Antibody Fv variants against pyocin activator protein PrtN

Our target is pyocin activator protein PrtN, from Gammaproteobacteria: MALPSEPTTRSLLAEKFNYQPFIPLVEVAELLFGMSATTIKRKAAQQDLPFPVVRLSGSQKSPWLVSFDDLVKFVERKRLQNEKIWKKNNGSRRVSFRY

We start from this Fv, numbered sequentially along each chain: VH: EVQLVQSGAEVKKPGSSVKVSCKASGGTSIKYLVSWVRQAPGQGLEWMGGIVPVFDYPNYAQKFQGRVTITADESTSTAYMELSSLRSEDTAVYYCARWVVSEDSVTISWGQGTLVTVSS VL: NFMLTQPHSVSESPGKTVTISCTRSSGSIGDNFVYWYQQRPGSAPTTVIYRKDERASGVPDRFSGSIDSSSNSASLTISGLKTEDEADYYCQSADSSTRTYVFGGGTKLTVL

This is the structural model for those sequences.
Amino acid sequence: MALPSEPTTRSLLAEKFNYQPFIPLVEVAELLFGMSATTIKRKAAQQDLPFPVVRLSGSQKSPWLVSFDDLVKFVERKRLQNEKIWKKNNGSRRVSFRY
Amino acid sequence: EVQLVQSGAEVKKPGSSVKVSCKASGGTSIKYLVSWVRQAPGQGLEWMGGIVPVFDYPNYAQKFQGRVTITADESTSTAYMELSSLRSEDTAVYYCARWVVSEDSVTISWGQGTLVTVSS
Amino acid sequence: NFMLTQPHSVSESPGKTVTISCTRSSGSIGDNFVYWYQQRPGSAPTTVIYRKDERASGVPDRFSGSIDSSSNSASLTISGLKTEDEADYYCQSADSSTRTYVFGGGTKLTVL
């Protein structure tokens, strides 16, 4: 796996999320997957998501969270997949900077 | 109240491209997506694609894959939809919709629409 | 891929109640949120219902949304029907695996 191409990507995302180490999963679910809260909570309990999720307390009523780092890794993985598809279809190199 | 203002109407020839803009005034949330929807004369709404700008993470309806490109410029609060290889059946009103998502609610705002006419 | 099927038209008298259905062809209606939009002639759509049953800001409480798992459908219900409710109504939902959205075909509501 290649290293992230630029540390500023992480810094820009961190700033935009106000440096929150964990993000409520239900917000991410609707934004990224169009998924209802009921469905994302079920998938979290089944460990059926493309990134790790956690509850920080032992309570079953604690909200599910995803770490900022794991969310960034997921987004970067998807961008690399899209670049491979685009490059295959166009025969050209990847575009220069993501930003 | 966030308002979305789209670029003006366009008349295009077959085979060309069109790029429609959608500028948001106000709003500070980064937890949002922009959706692009078109409506041909006398027809229903058709979802074309969308983007989550903070992640630069677009997705497209299969029908438009390869012809549509959706981008965003966070510094100007503007999203763009470019449709290439235009045909007469692409004549439609093109709308943007901005979805601001929180745990408790979603606010969905619509642009005024942009008429694109494709004729020879 | 899936479809959302709506009746082409419905009509009802002022003061009465109308229900517009939105049936999902595959996958569970409850797995993705359902949204409802109103479009008056010559105007852009406006949002009426988000997340299956939440009213958008400024929408009167006579508008309500619901889902029914047994029929795999969503419904928009308008009580105390007014002539200003005459419009086209669209439902929308998503396919999470492809991150794509689909609109229903639309329903023309006529208030007689």
């Amino acid at each position: 796996m290649a290293l992230p191409s630029e540390p500023t990507t992480r810094s820009l995302l961190a700033e935009k999320f106000n440096y929150q180490p964990f993000i409520p999963l239900v917000e991410v679910a609707e934004l990224l997957f169009g998924m209802s809260a009921t469905t994302i909570k079920r998938k979290a309990a089944q460990q059926d998501l493309p990134f790790p999720v956690v509850r920080l307390s032992g309570s079953q009523k604690s909200p599910w969270l995803v770490s900022f780092d794991d969310l960034v890794k997921f987004v970067e993985r998807k961008r690399l997949q899209n670049e491979k598809i685009w490059k295959k279809n166009n025969g050209s190199r990847r575009v220069s900077f993501r930003y | 109240e966030v308002q979305l203002v789209q670029s003006g109407a366009e008349v295009k020839k077959p085979g060309s491209s069109v790029k429609v803009s959608c500028k948001a005034s106000g709003g500070t949330s980064i937890k949002y997506l922009v959706s692009w929807v078109r409506q041909a004369p006398g027809q229903g709404l058709e979802w074309m694609g969308g983007i989550v700008p903070v992640f630069d993470y677009p997705n497209y309806a299969q029908k438009f894959q390869g012809r549509v490109t959706i981008t965003a410029d966070e510094s100007t609060s503007t999203a763009y939809m470019e449709l290439s290889s235009l045909r007469s059946e692409d004549t439609a009103v093109y709308y943007c919709a901005r979805w601001v998502v929180s745990e408790d609610s979603v606010t969905i705002s619509w642009g005024q629409g942009t008429l694109v006419t494709v004729s020879s | 891929n899936f479809m959302l099927t709506q009746p082409h038209s419905v009509s009802e008298s002022p003061g009465k109640t109308v229900t517009i259905s939105c049936t999902r062809s595959s996958g569970s209606i409850g797995d993705n949120f359902v949204y409802w939009y109103q479009q008056r002639p010559g105007s852009a759509p406006t949002t009426v219902i988000y997340r299956k049953d939440e009213r958008a800001s400024g929408v009167p409480d006579r508008f309500s949304g619901s889902i029914d798992s047994s029929s795999n459908s969503a419904s928009l219900t308008i009580s105390g029907l007014k002539t200003e409710d005459e419009a086209d109504y669209y439902c929308q939902s998503a396919d999470s695996s492809t991150r794509t959205y689909v609109f229903g075909g639309g329903t023309k509501l006529t208030v007689l």

Everything we say about binding rests on a prediction, with structures and outcomes alike computed rather than measured.

Our first step pairs heavy-chain L33F with light-chain S96R, and the variant is predicted to bind far worse. Heavy-chain Leu33 rests against target Leu31, while light-chain Ser96 hydrogen-bonds to the backbone of target Phe33. Both replacements are bulkier and may not fit, but the variant cannot be placed reliably enough to tell. The starting design remains the parent sequence, the one we build on.

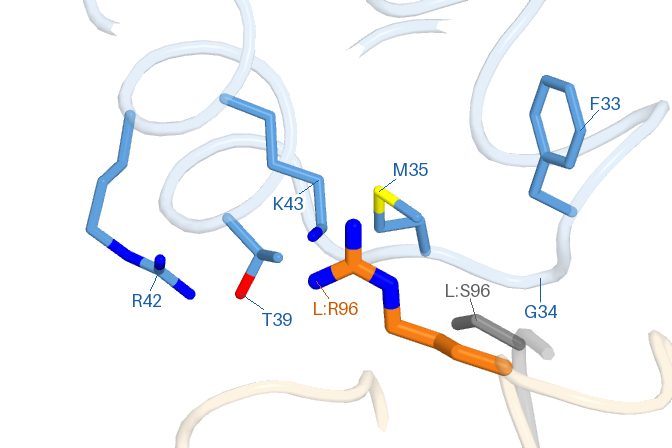
Light-chain S96R is overlaid on the parent's pose near target Phe33, Gly34 and Met35, with the old side chain gray, the new one orange and the target blue. Dashes in these pictures mark polar contacts in a single prediction; some don't hold up in repeat predictions, and the text doesn't count them.

Next come heavy-chain V106H and light-chain G30S, which underperform badly in silico. In the parent sequence, heavy-chain Val106 only grazes target Glu30, and the backbone of light-chain Gly30 hydrogen-bonds to target Ser36. Glycine permits backbone shapes that other residues resist, so serine could distort this loop, though we have no dependable structure to check.

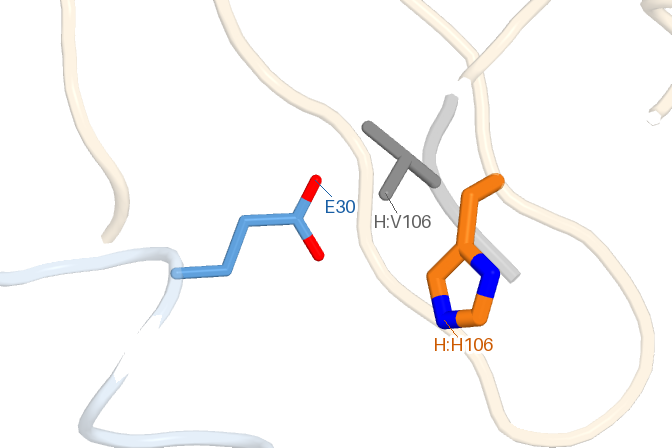
Heavy-chain V106H is superimposed on the parent's pose beside target Glu30.

Light-chain S96F and R99I together are computed to be unfavorable. The binder's Ser96 and Arg99 hydrogen-bond to the target backbone at Phe33 and Leu32, respectively, and the arginine also lies against both residues. The variant's placement is uncertain, but neither new side chain can supply those bonds. Even hydrophobic target residues have a polar backbone to satisfy.

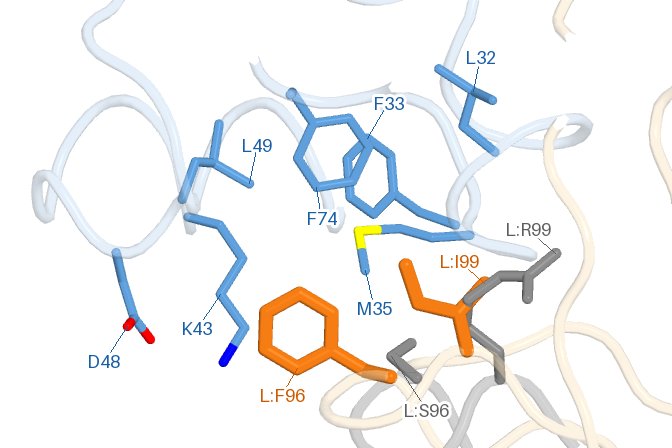
Light-chain S96F and R99I appear with target Leu32, Phe33 and Met35.

With heavy-chain I30D and Y57R, binding is predicted to be severely impaired. Heavy-chain Ile30 sits against target Lys16 and Phe17, and heavy-chain Tyr57 against target Leu32 and Lys78. We are putting charges into two packing positions, one of them an arginine near a lysine. That could be costly, although no trustworthy pose emerges to show it.

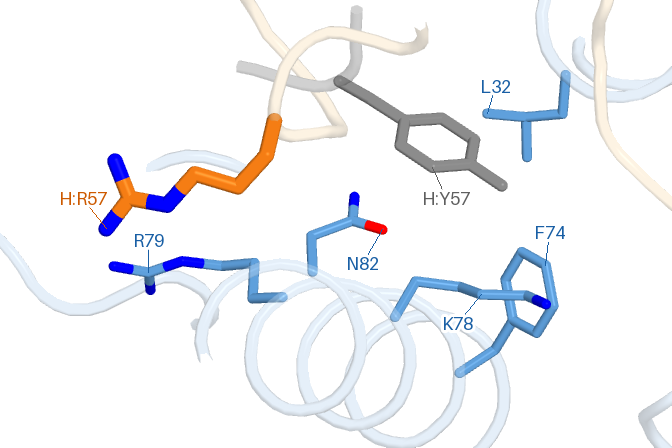
Heavy-chain Y57R is shown with target Leu32, Lys78 and Arg79.

Now take heavy-chain F55Y with light-chain Y35A, a pair predicted to bind much worse. Heavy-chain Phe55, in CDR-H2, nestles among target Leu13, Phe17, Leu32, Leu71 and Val75, an oily setting with little to offer a hydroxyl. Alanine, meanwhile, cannot make the hydrogen bond from light-chain Tyr35 to target Glu30. Either mutation could be responsible, and the new contacts cannot be assigned.

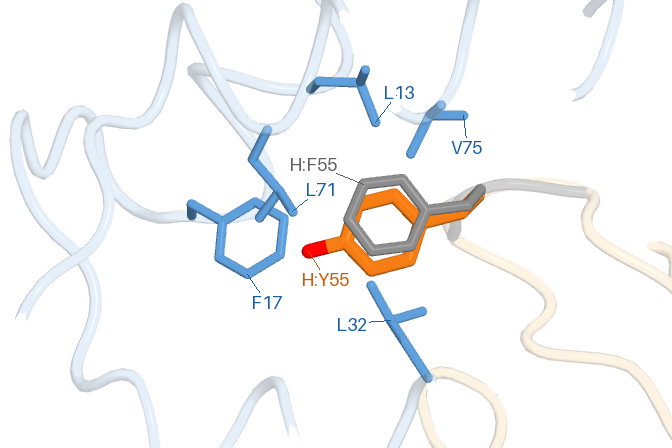
Heavy-chain F55Y is laid onto the parent's pose among target Leu13, Phe17, Leu32, Leu71 and Val75.

Heavy-chain V54I with light-chain K52F is predicted to bind far better. In CDR-L2, Lys52 has no lasting contact, whereas the new phenylalanine lies against target Ser36. Heavy-chain position 54 goes the other way, giving up its packing on target Lys16 and Phe17. Elsewhere a few packing contacts fade, while heavy-chain Val101 and the backbone of heavy-chain Glu103 engage target Glu27. The new ring is a plausible cause, but we cannot separate the mutations. Both carry forward into the parent sequence.

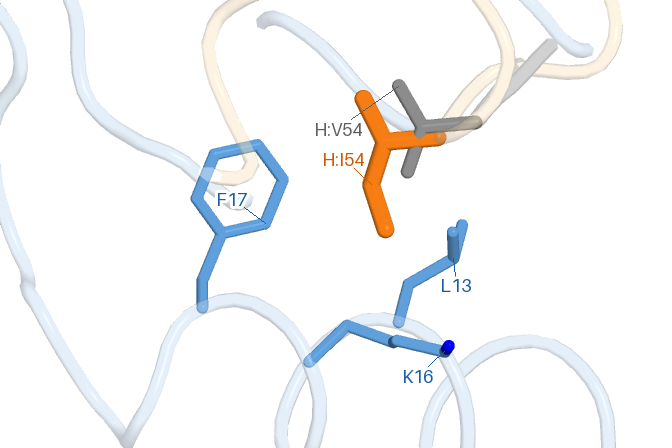
Heavy-chain V54I is drawn with target Leu13, Lys16 and Phe17.

From there, heavy-chain F55I and light-chain Y101F are computed to be strongly unfavorable. The isoleucine still touches target Leu32 and Val75, but lacks the phenylalanine's contact with target Leu71 and its backbone hydrogen bond to target Arg79. Light-chain position 101, previously marginal, now meets target Gly34. That gain may be too small to offset a less well filled hydrophobic patch.

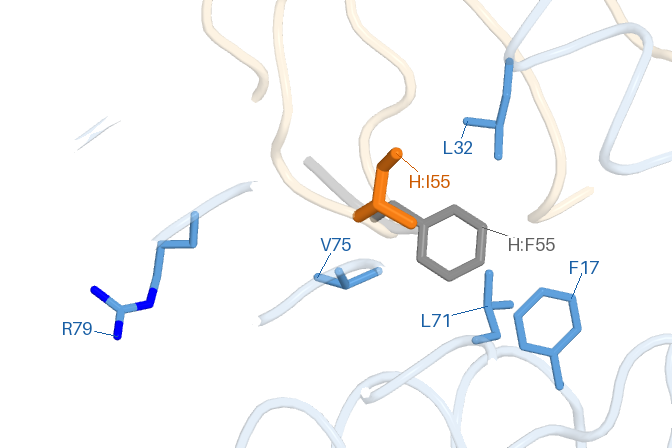
Heavy-chain F55I is seen with target Leu32, Leu71, Val75 and Arg79.

Heavy-chain E103Y and light-chain F52Y underperform by a wide margin in silico. In CDR-H3, Glu103 lies against target Pro24 and Glu27, with a backbone hydrogen bond to the latter. Tyrosine touches target Val26 and Glu27 but lacks that bond. Light-chain Tyr52, only a hydroxyl larger than phenylalanine, scarcely reaches target Ser36. Both sites thus give up contacts that the parent sequence recently acquired, which may explain the drop.

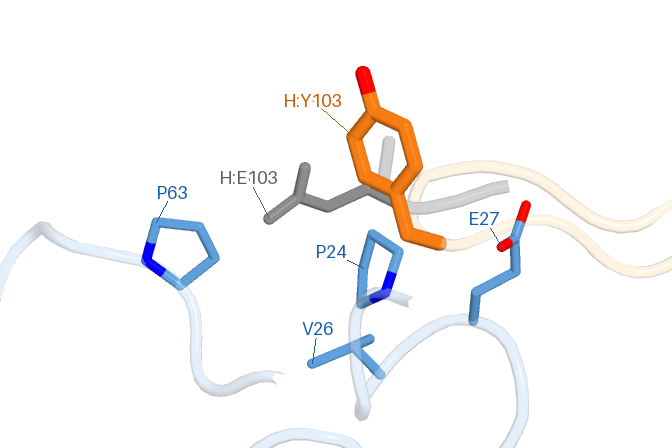
Heavy-chain E103Y appears beside target Pro24, Val26 and Glu27.

The next step combines heavy-chain D56G with light-chain F33Y and is predicted to impair binding. In CDR-L1, the tyrosine keeps the ring's contacts with target Glu30, Met35 and Ser36, and trades packing on target Ala37 for a hydrogen bond to its backbone. Heavy-chain Gly56 loses the aspartate's backbone bond to target Arg79, and heavy-chain Val52 and Tyr57 come away from target Leu32. Perhaps glycine loosens CDR-H2.

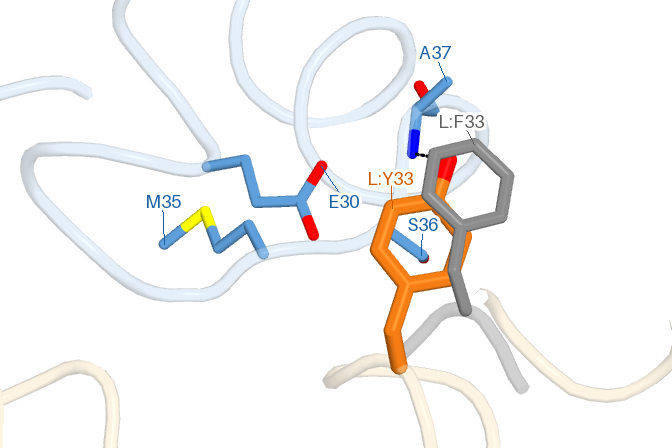
Light-chain F33Y is shown with target Glu30, Met35, Ser36 and Ala37.

Light-chain F33Y returns, this time with heavy-chain I30K, and the pair outperforms the parent sequence in silico. Heavy-chain Ile30 has no stable contact by now, whereas lysine reaches target Phe17, presumably with its long hydrocarbon stem. Light-chain Tyr33 again bonds to the backbone of target Ala37 and adds a backbone-to-backbone bond with target Gly34. Since the tyrosine appears in both steps, the partner mutation makes the difference between them, and its own contribution stays unknown. We carry both mutations forward.

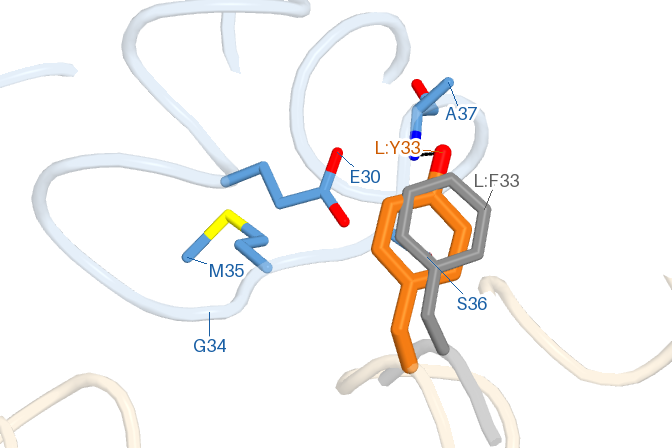
Light-chain F33Y is drawn with target Glu30 and the stretch from Gly34 to Ala37.

On this parent sequence, heavy-chain V106K and light-chain Y35H are predicted to bind far worse. Heavy-chain position 106 merely brushes target Glu30 before and after. Light-chain His35, however, loses the tyrosine's hydrogen bond to that glutamate, probably because it is shorter. The whole Fv also shifts on the target, so the cost may be spread across the interface.

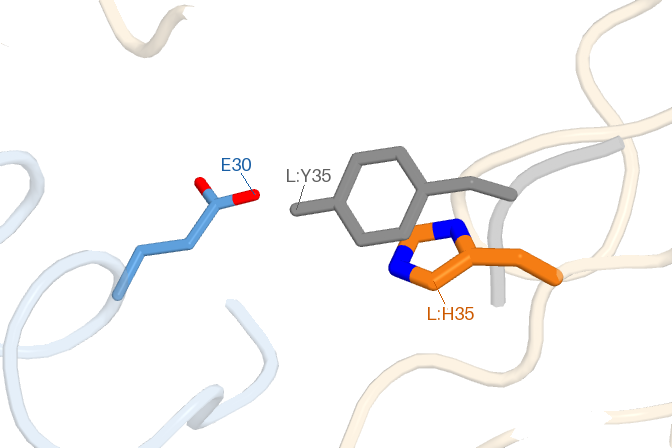
Light-chain Y35H appears with target Glu30.

Heavy-chain Y32I and V101T are computed to be highly unfavorable. Heavy-chain position 32 hardly touches target Leu31 in either form. In CDR-H3, Val101 fits against target Glu27, Glu30 and Leu31, while threonine only skims the latter two, and the pose moves. Threonine has nearly valine's shape, so its polarity is a reasonable suspect, though the lost tyrosine might also support CDR-H1.

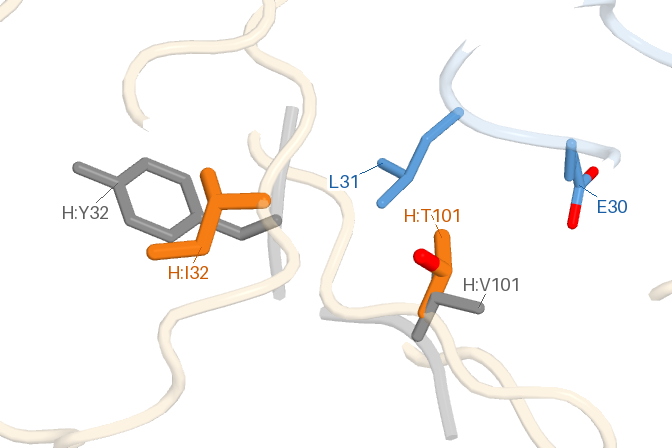
Heavy-chain V101T and Y32I are shown near target Glu30 and Leu31, with the parent laid onto the new pose.

Staying in CDR-H3, heavy-chain V101A and S102N are predicted to impair binding greatly. Alanine keeps the valine's contact with target Leu31 but falls short of target Glu27 and Glu30. Heavy-chain position 102 remains at the fringe of target Glu27. This suggests that being nonpolar is not enough at heavy-chain position 101, and that size matters too.

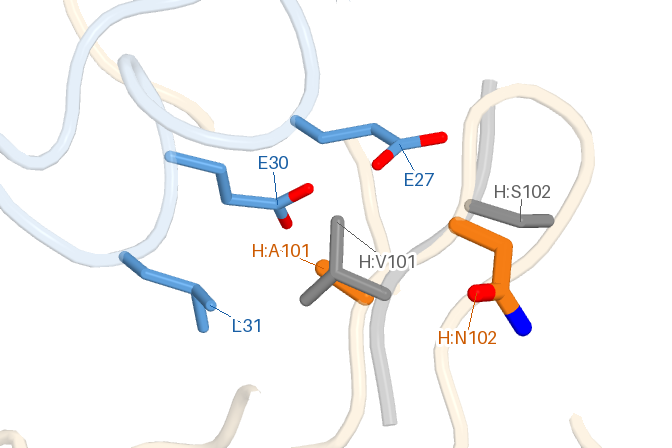
Heavy-chain V101A and S102N are drawn with target Glu27, Glu30 and Leu31.

Heavy-chain I54R with light-chain Y35Q underperforms in silico. The arginine preserves the contact that heavy-chain Ile54 now makes with target Phe68. Glutamine can form hydrogen bonds, yet like histidine it fails to replace the tyrosine's bond to target Glu30. Heavy-chain Glu103 also withdraws from target Pro24 and Glu27, so several losses may contribute.

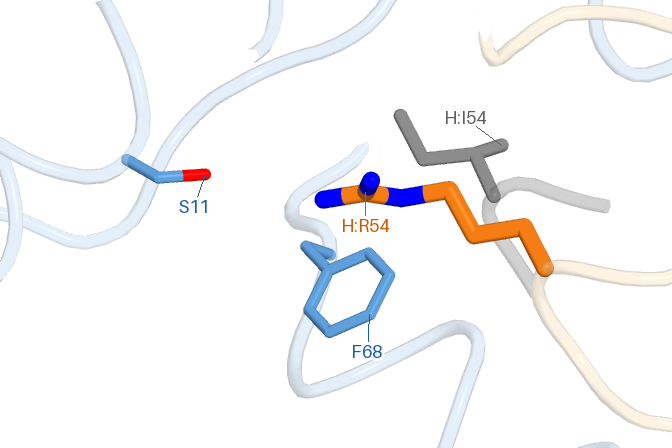
Heavy-chain I54R is seen with target Ser11 and Phe68.

When we combine heavy-chain D56E and light-chain S96V, the variant is predicted to bind worse. Glutamate keeps the aspartate's charge but, like glycine earlier, loses the backbone hydrogen bond to target Arg79. Valine exchanges the serine's bond to the backbone of target Phe33 for packing against target Phe33 and Met35. The added packing apparently does not repay the lost bonds.

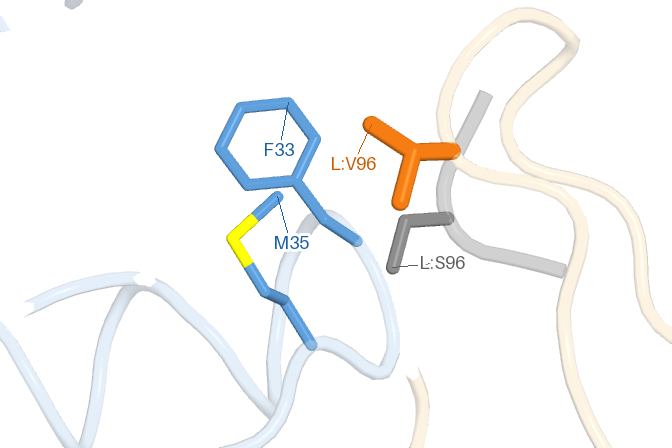
Light-chain S96V appears beside target Phe33 and Met35.

Heavy-chain E103R and light-chain R51Y are computed to be very unfavorable. Heavy-chain Glu103 sits close to the like charge of target Glu27, so you might expect arginine to help. Yet it forms no salt bridge and keeps only the contact with target Val26. Meanwhile, light-chain Tyr51 loses the arginine's packing and salt bridge with target Glu30, and the Fv changes position. Any relief from repulsion seems to be outweighed.

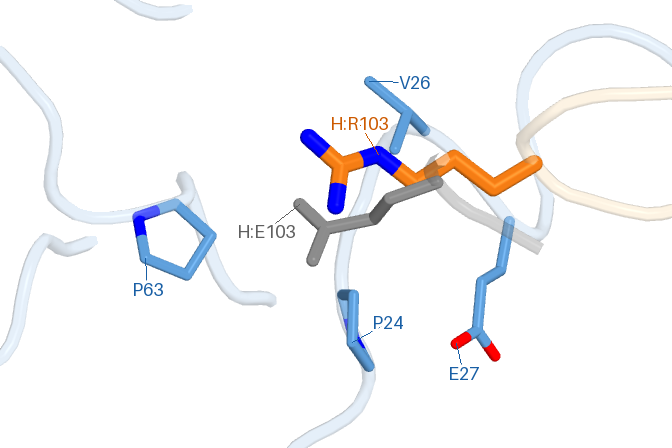
Heavy-chain E103R is shown with target Pro24, Val26 and Glu27.

Heavy-chain K31Y and V101R give a variant predicted to bind much worse. In CDR-H1, Lys31 forms a salt bridge with target Glu27, while tyrosine finds no consistent partner. Heavy-chain Arg101 touches target Glu27 but gives up the valine's contacts with target Glu30 and Leu31. A positive charge at this other position does not appear to replace the lysine's pairing.

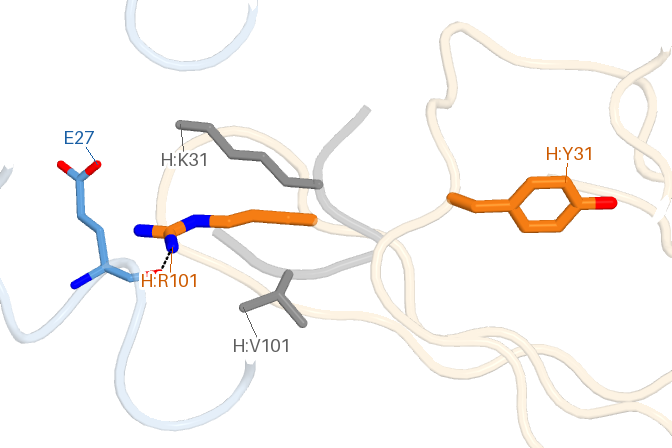
Heavy-chain V101R and K31Y are drawn near target Glu27, with the parent superimposed on the new pose.

Our best design therefore carries heavy-chain I30K and V54I with light-chain F33Y and K52F. It is predicted to bind far better than the start, with a confidently modelled interface.

Here is its sequence: VH: EVQLVQSGAEVKKPGSSVKVSCKASGGTSKKYLVSWVRQAPGQGLEWMGGIVPIFDYPNYAQKFQGRVTITADESTSTAYMELSSLRSEDTAVYYCARWVVSEDSVTISWGQGTLVTVSS VL: NFMLTQPHSVSESPGKTVTISCTRSSGSIGDNYVYWYQQRPGSAPTTVIYRFDERASGVPDRFSGSIDSSSNSASLTISGLKTEDEADYYCQSADSSTRTYVFGGGTKLTVL

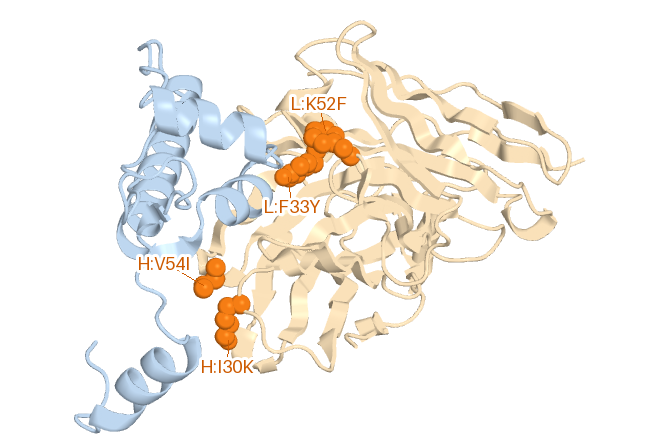
The whole final complex shows the target in pale blue and the binder in pale orange, with side chains that differ from the start as orange spheres.

So what does PrtN want from a binder? Our mutations come in pairs, so each preference is an inference. On the heavy chain, the predictions favor phenylalanine at position 55 for the hydrophobic patch around target Leu32, Leu71 and Val75, flanked by the binder's Ile54, Asp56 and Tyr57. They favor a compact, branched, nonpolar side chain at heavy-chain position 101, against target Leu31. The target's acids call for well placed partners: heavy-chain Lys31 for Glu27, and light-chain Arg51 and Tyr35 for Glu30.

Along the target's stretch from Leu32 to Ala37, the predictions favor light-chain rings, Tyr33 and Phe52, together with hydrogen bonds from light-chain Gly30, Ser96 and Arg99. They disfavor exchanging those bonds for hydrophobic bulk, removing the acids' partners, or altering the size or polarity of heavy-chain Phe55 and Val101.